# A nanobody against the FAD assembly factor SdhE

A leucine on a helix of the bacterial FAD assembly factor SdhE offered an unusual meeting point: side chains from every complementarity-determining region (CDR) of the starting nanobody gathered around it.

Target sequence: MSELPQIPQPIPPADEPRETQIKRLYMRSIRRGIKEMDVILMDYADSKLREMTDGELVTYDALLAENDHDLYQWITGQVETPPTFLDMISEISAHMLKDGGVLTGN

Starting binder: QVQLQESGGGLVQPGGSLRLSCAASGFTLNILIDSWVRQAPGEGREWVSFINVGVGSTYYADSVKGRFTIARDNVKNTLYLLMDSLKSDDTAVYYCAKLEQLRPYPVRFYWGQGTQVTVSS

Predicted structure:
Amino acid sequence: MSELPQIPQPIPPADEPRETQIKRLYMRSIRRGIKEMDVILMDYADSKLREMTDGELVTYDALLAENDHDLYQWITGQVETPPTFLDMISEISAHMLKDGGVLTGN
Amino acid sequence: QVQLQESGGGLVQPGGSLRLSCAASGFTLNILIDSWVRQAPGEGREWVSFINVGVGSTYYADSVKGRFTIARDNVKNTLYLLMDSLKSDDTAVYYCAKLEQLRPYPVRFYWGQGTQVTVSS
């Protein structure tokens, strides 16, 4: 097992190119702190990330900065979603429900 | 084995109304999210509506807002979709989909058998 030290990533510039932003956000989507969030966000990002407007990408960037426990509780309806993220979380939930089997492996 | 069975579909003219129901057989479910998804011929699945059971909030796809109403009877553990002002674009097989809470993290997904809705003149 490799245990490379984690190198801090620089804060992206304010006018980051769209393709760089999409790649960075994709990598953040697929490597989360809990398996369920890996699965949910990878499925969502695979389908939706490249279709997002610039404004939606900013919101998604902020969403990905939230901890996985909170994200999971919002997406699964266990806790009320903050107003800032309501539209995006509901879209992630809708996508998860449409693709149903990804969470259970069934 | 849990099975979900939708009912209430049928043939209706444009402008008409239908009420879909989803009943579960088998084990009792602790449902976090109850939802409707549809699939038109030759197309992928399209999410229609869901309700967060604990919080009570409801959500609708833009294509159905103002025309469809999702409702849940917690006593009967039955999910409904009240469809008004139906259009030909609403023709599809409608499925209920349920997310059951097992523990805080693992959840279980159930998908129904589907009921056909056909809107034609």

That leucine was target L97, met by binder I33, F50 and F109. Numbering is sequential along each chain and follows no antibody scheme. All structures and shifts in binding described here were computed, and none was measured. Each variant was built on the running best and compared with it, and its changes were carried forward only if predicted affinity rose.

## L32Q, S35L, P104L and P106Y

Predicted affinity fell sharply with L32Q, S35L, P104L and P106Y. In the starting CDR1, L32 had rested on target T76 and Q78, while S35 grazed target L97. In CDR3, the P104 backbone had hydrogen-bonded to target Q78, and P106 had skimmed target E36 and Y72. The variant could not be placed reliably on SdhE, so no new contacts explained the loss.

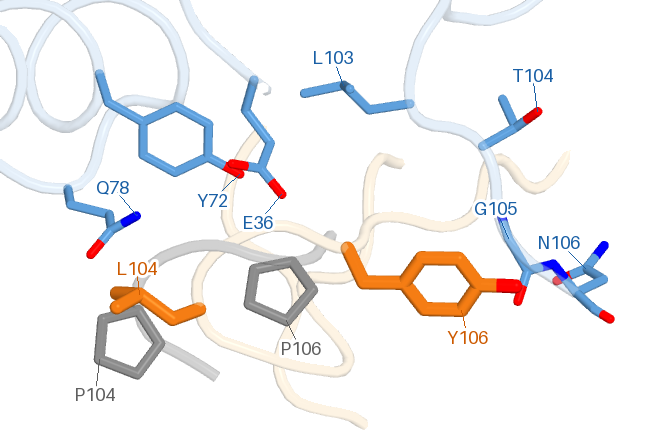
P106Y and P104L near target E36, Y72, Q78 and L103 to N106, with old side chains gray, new ones orange and target residues blue. Only one of the repeated predictions is pictured each time, with dashes for its possible hydrogen bonds; the text goes by what most predictions agree on, which may be fewer bonds.

## F109L

F109L raised predicted affinity greatly and gave a new running best. The CDR3 phenylalanine had lain against target L97 and G100. Leucine kept the L97 contact, and its backbone now hydrogen-bonded to the backbone of target loop residues L103 and G105. The smaller, still hydrophobic side chain probably let the main chains approach closely enough to pair. Elsewhere, binder V55, L99 and R108 gained contacts with target V79, M96 and G105, respectively.

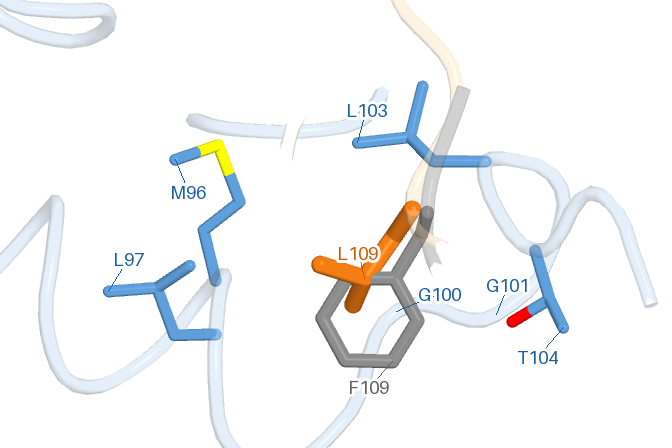
F109L beside target M96, L97, G100 and L103.

## Y105F and Y110A

Together, Y105F and Y110A in CDR3 lowered predicted affinity. Binder Y105 had leaned on target I34 and hydrogen-bonded to H69, while binder Y110 had covered target G105 and N106. Neither replacement held a lasting contact. Removing the hydroxyl at 105, the ring at 110, or both could have been responsible.

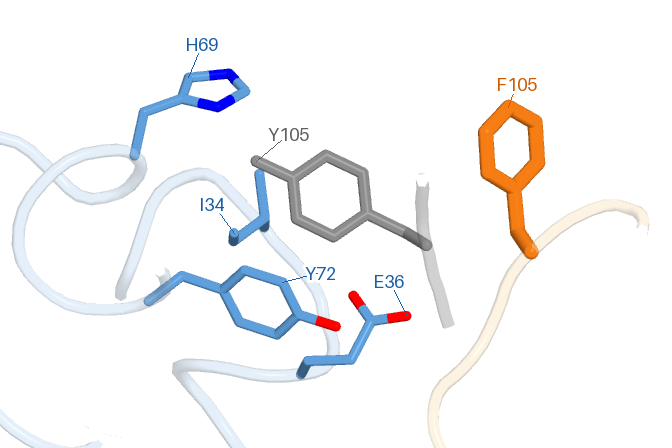
Y105F with target I34, E36, H69 and Y72.

## L32Y and A97S

A large fall in predicted affinity followed L32Y and A97S. The CDR1 tyrosine retained leucine's contacts with target T76 and Q78 and added a hydrogen bond to Q78. Binder residue 97, at the base of CDR3, only brushed target L97 before and after. Binder V107 lost contact with target Y72, but the contacts did little to explain so large a fall.

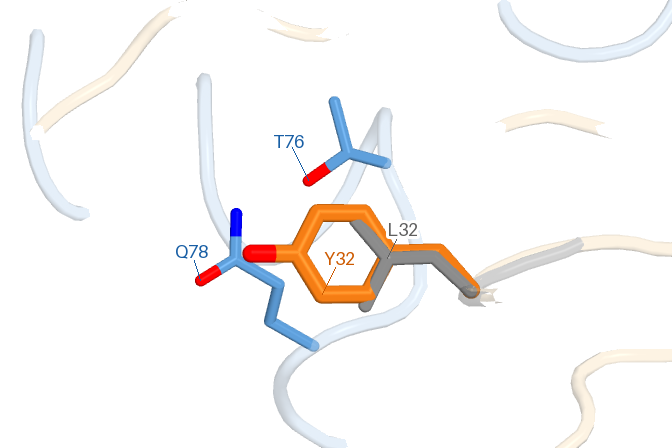
L32Y against target T76 and Q78.

## Q101E and P106S

With Q101E and P106S, predicted affinity rose, and both CDR3 changes joined F109L in the running best. Glutamine had hydrogen-bonded to target Q78, whereas glutamate bonded to target Y72 as well, plausibly because a carboxylate readily accepts a bond from a tyrosine hydroxyl. Serine, like proline, hardly reached target E36 and Y72, though it may have relaxed the loop. Binder L109 also settled against target L103. Neither change was tested alone.

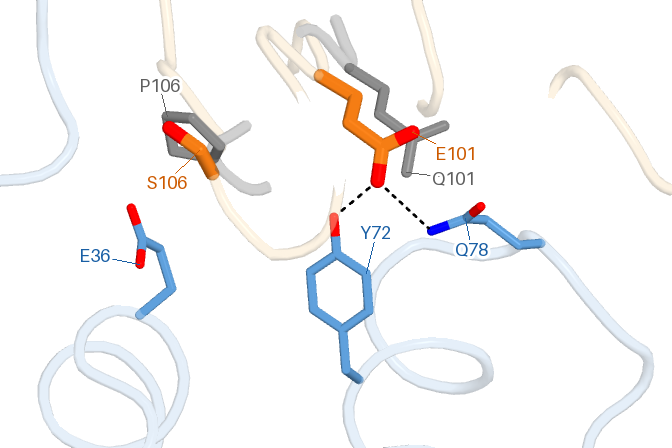
Q101E and P106S near target E36, Y72 and Q78.

## L99F

L99F sent predicted affinity steeply down. This CDR3 leucine had touched target T76 and M96; phenylalanine met M96, L97 and L103 instead. Binder R45 lost its salt bridge to target D99, and binder V37 and R108 parted from target K98 and G105. The bulkier ring may have found room at the expense of the surrounding fit.

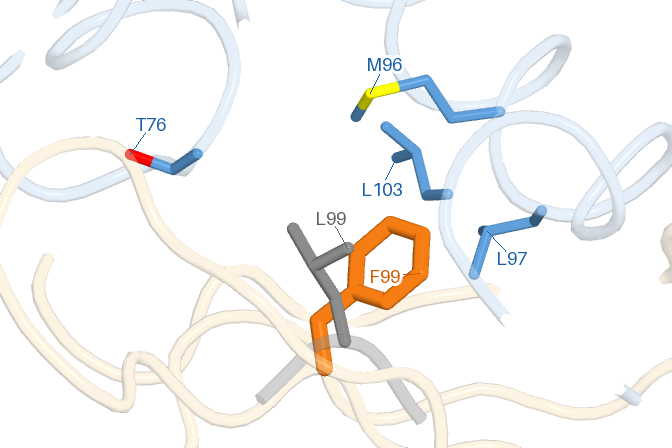
L99F among target T76, M96, L97 and L103.

## A97I and E101M

Predicted affinity dropped far below the running best with A97I and E101M. Binder residue 97 remained marginal to target L97. Methionine gave up glutamate's hydrogen bonds to target Y72 and Q78, suggesting that a largely nonpolar side chain suited these partners poorly. Binder L99 and L109 also lost their respective contacts with target M96 and L97, which either change might have caused.

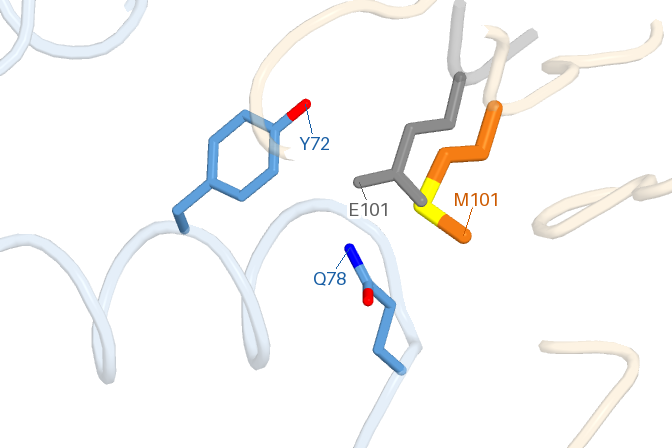
E101M beside target Y72 and Q78.

## S35P and L109S

S35P and L109S brought a steep fall in predicted affinity. Both original residues had contacted target L97, and L109 had also engaged target L103 and G105. No dependable arrangement emerged for the variant. Proline may have distorted the strand at the end of CDR1, or serine may have offered too little nonpolar surface.

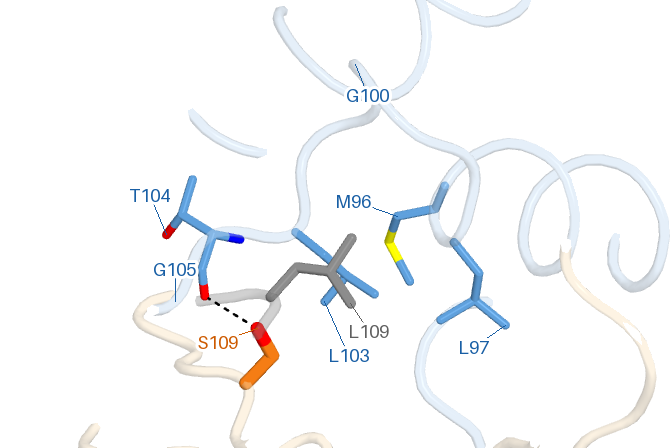
L109S with target M96, L97, L103 and G105.

## L32Q and V55Y

Predicted affinity fell when L32Q was paired with V55Y. In CDR2, valine had touched target V79; tyrosine spread across Q78, V79 and E80 and hydrogen-bonded to the backbone of Q78 and E80. In CDR1, glutamine kept target Q78 but lost T76. That loss, or the cost of accommodating tyrosine, may have outweighed the added bonds.

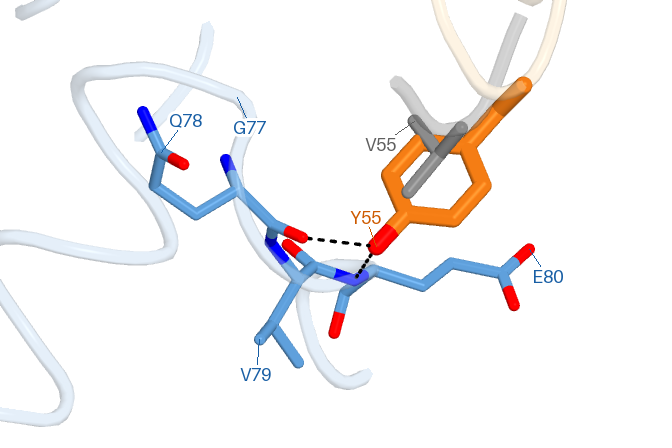
V55Y along target G77, Q78, V79 and E80.

## L109N

On its own, L109N lowered predicted affinity severely. Leucine's packing with target L97 and L103 disappeared, as did its backbone bonds to L103 and G105. Asparagine found no stable partner, and the nanobody sat differently on SdhE. Because the two side chains are similar in size, the loss of hydrophobic character was the likely cause.

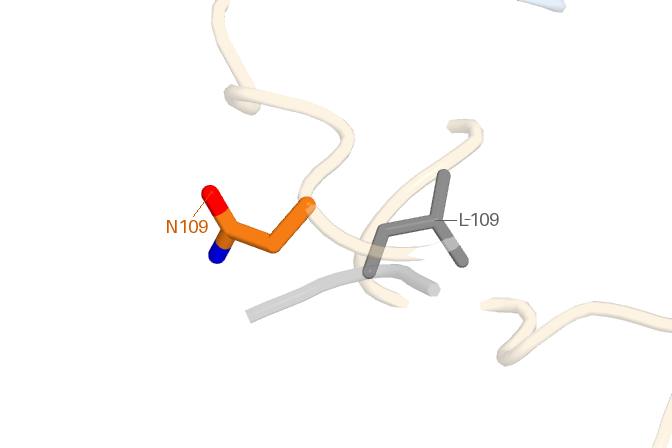
L109N, with the old binder overlaid on the new pose and no target residue near enough to draw.

## V55N

V55N caused a large drop in predicted affinity. The CDR2 valine had rested against target V79, whereas asparagine merely grazed E80. Farther away, binder L109 lost its packing with target L103. A polar amide was apparently a poor substitute in the nonpolar valine-to-valine contact.

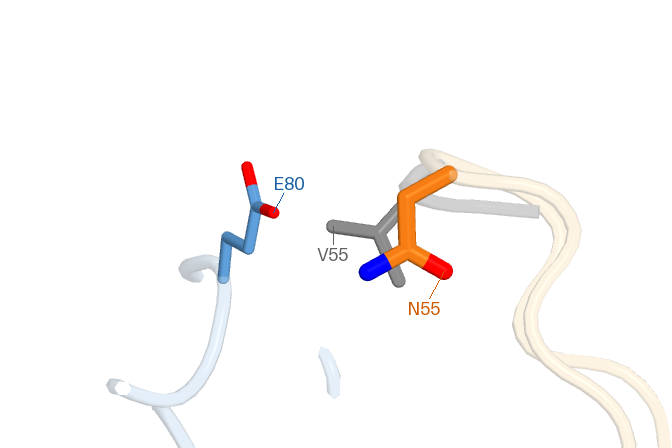
V55N near target E80, with the old binder overlaid on the new pose.

## N52K, L102P, Y105F and V107L

Predicted affinity rose with N52K, L102P, Y105F and V107L, and all were carried forward. In CDR2, lysine kept asparagine's contact with target G77, and its longer side chain reached hydrogen bonds with target S93 and the W74 backbone. Nearby, binder V55 gained a main-chain bond to target G77.

In CDR3, V107 had touched target Y72 and L103; leucine lay against E36, Y72 and T76 and bonded to E36 through its own backbone. Binder F105 stayed against target I34, H69 and Y72 without tyrosine's hydrogen bonds, while binder residue 102 had no persistent contact in either form. The gains at 52 and 107 offered a plausible explanation, but no change was isolated.

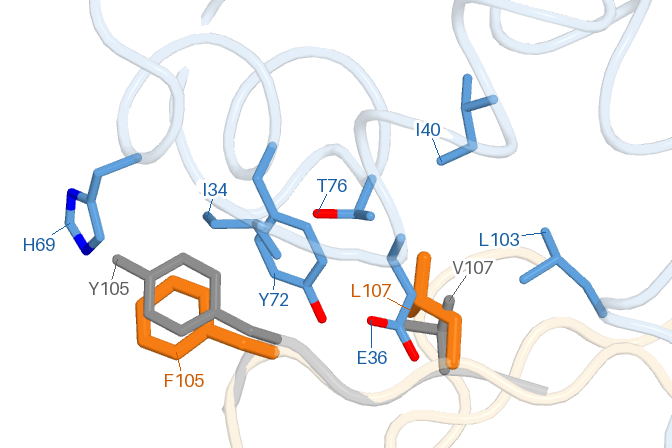
Y105F and V107L among target I34, E36, H69, Y72 and T76.

## S106M

S106M left predicted affinity essentially unchanged, so serine stayed. Both side chains only skirted target E36 and Y72, suggesting that this CDR3 position contributed little directly. A new backbone hydrogen bond from binder F105 to target Y72 brought no evident benefit.

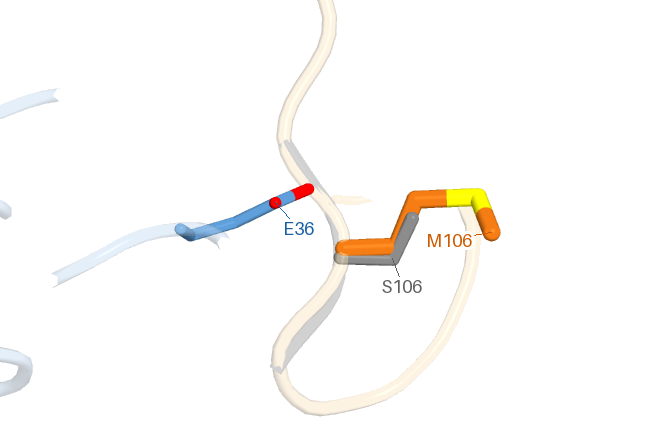
S106M beside target E36.

## F50Q and L109F

Combining F50Q with L109F cut predicted affinity sharply. The CDR2 ring had covered S93, A94 and L97 on the target helix, but glutamine touched only S90. Phenylalanine at binder 109 met target M96, L97 and G101 without leucine's backbone bonds. The nanobody shifted, and its I33 and S35 left target L97. Either change could have disrupted this largely hydrophobic cluster.

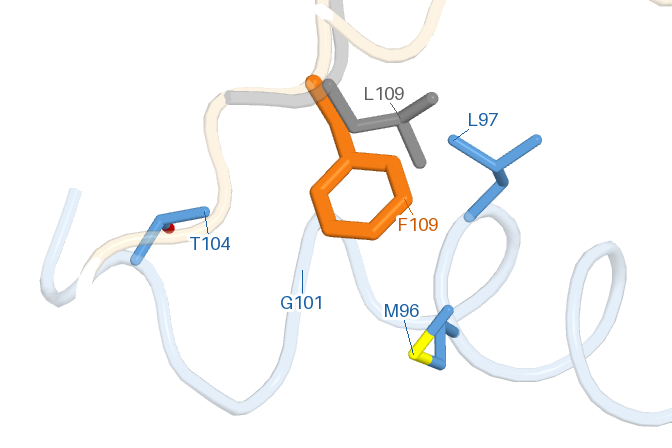
L109F near target M96, L97, G101 and T104, with the old binder overlaid on the new pose.

## K52R, R103E, F105Y and L109V

Predicted affinity fell heavily with K52R, R103E, F105Y and L109V. Arginine at 52 kept target G77 and S93 but lost the bond to W74. Binder residue 103 still lacked a steady partner, and tyrosine at 105 restored hydrogen bonds to target H69 and Y72. Valine at 109 retained only its packing with target L103. It was perhaps too short to bridge target L97 and the following loop, although the other changes may have contributed.

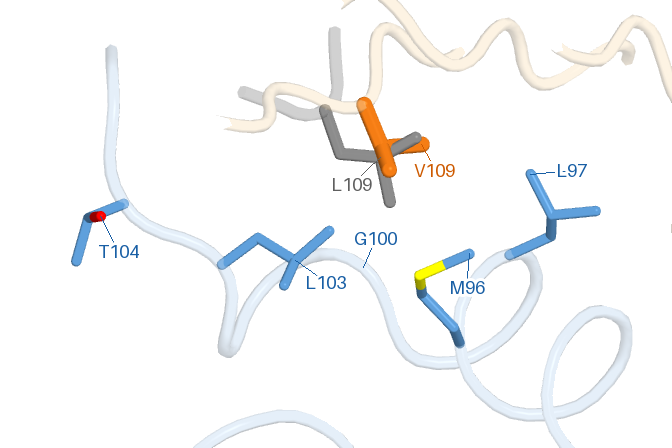
L109V with target M96, L97, G100 and L103.

## S35R and L109N

S35R and L109N produced a large fall in predicted affinity. Arginine kept serine's contact with target L97 and added a hydrogen bond to its backbone. Asparagine, however, lost leucine's packing and backbone bonds and only brushed the target loop between G100 and N106. Binder L99 and L107 also let go of target M96 and E36. The result echoed L109N alone, leaving arginine's effect uncertain.

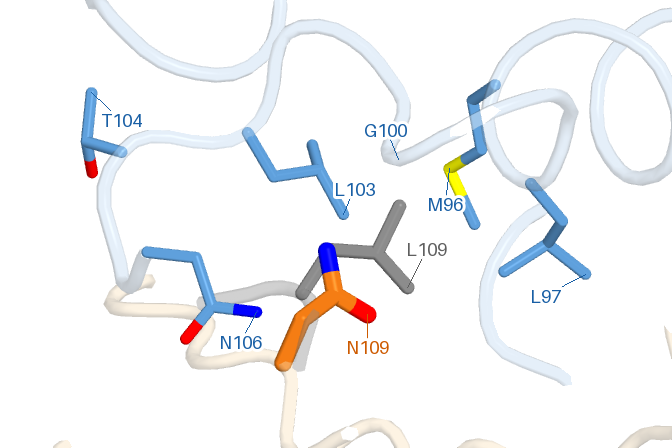
L109N near target L97, G100, L103 and N106.

## The design with N52K, Q101E, L102P, Y105F, P106S, V107L and F109L

The best design overall carried these changes, with a confidently modelled interface and a predicted affinity far above that of the start.

Final binder: QVQLQESGGGLVQPGGSLRLSCAASGFTLNILIDSWVRQAPGEGREWVSFIKVGVGSTYYADSVKGRFTIARDNVKNTLYLLMDSLKSDDTAVYYCAKLEEPRPFSLRLYWGQGTQVTVSS

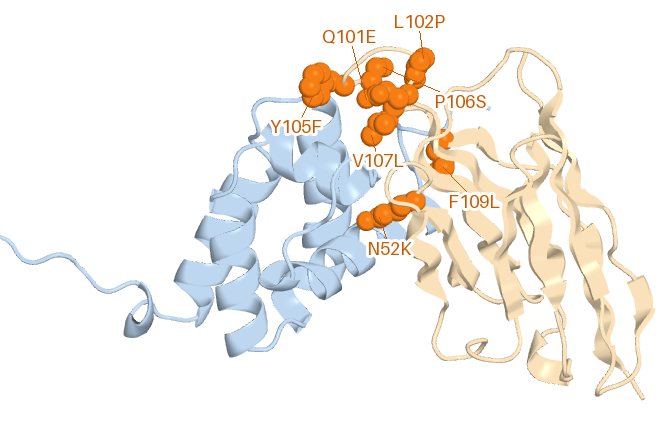
The whole final complex, with SdhE pale blue, the binder pale orange and side chains that differ from the start as orange spheres.

## What SdhE wanted from a binder

Most clearly, the predictions favored leucine at binder 109, where it joined target L97 and L103 while its backbone paired with the target loop. They also favored aliphatic side chains at binder 55 and 99: valine over asparagine against target V79, and leucine over phenylalanine against target M96. Binder I33 and F50 completed the cover over target L97, and binder L32 lay on target T76 and Q78.

Evidence from combined changes favored a hydrogen-bond acceptor, glutamate, at binder 101 facing target Y72, and a long donor, lysine, at binder 52 reaching target W74 and S93. Hydrophobic F105 and L107 of the binder flanked target Y72 in that same favored design.

The predictions argued against polar or aromatic replacements at binder 109 and, less directly, against shortening it or replacing binder L32 or F50. Extra hydrogen bonds alone were a poor guide, since several variants gained them while losing nonpolar contacts, and their predicted affinity fell.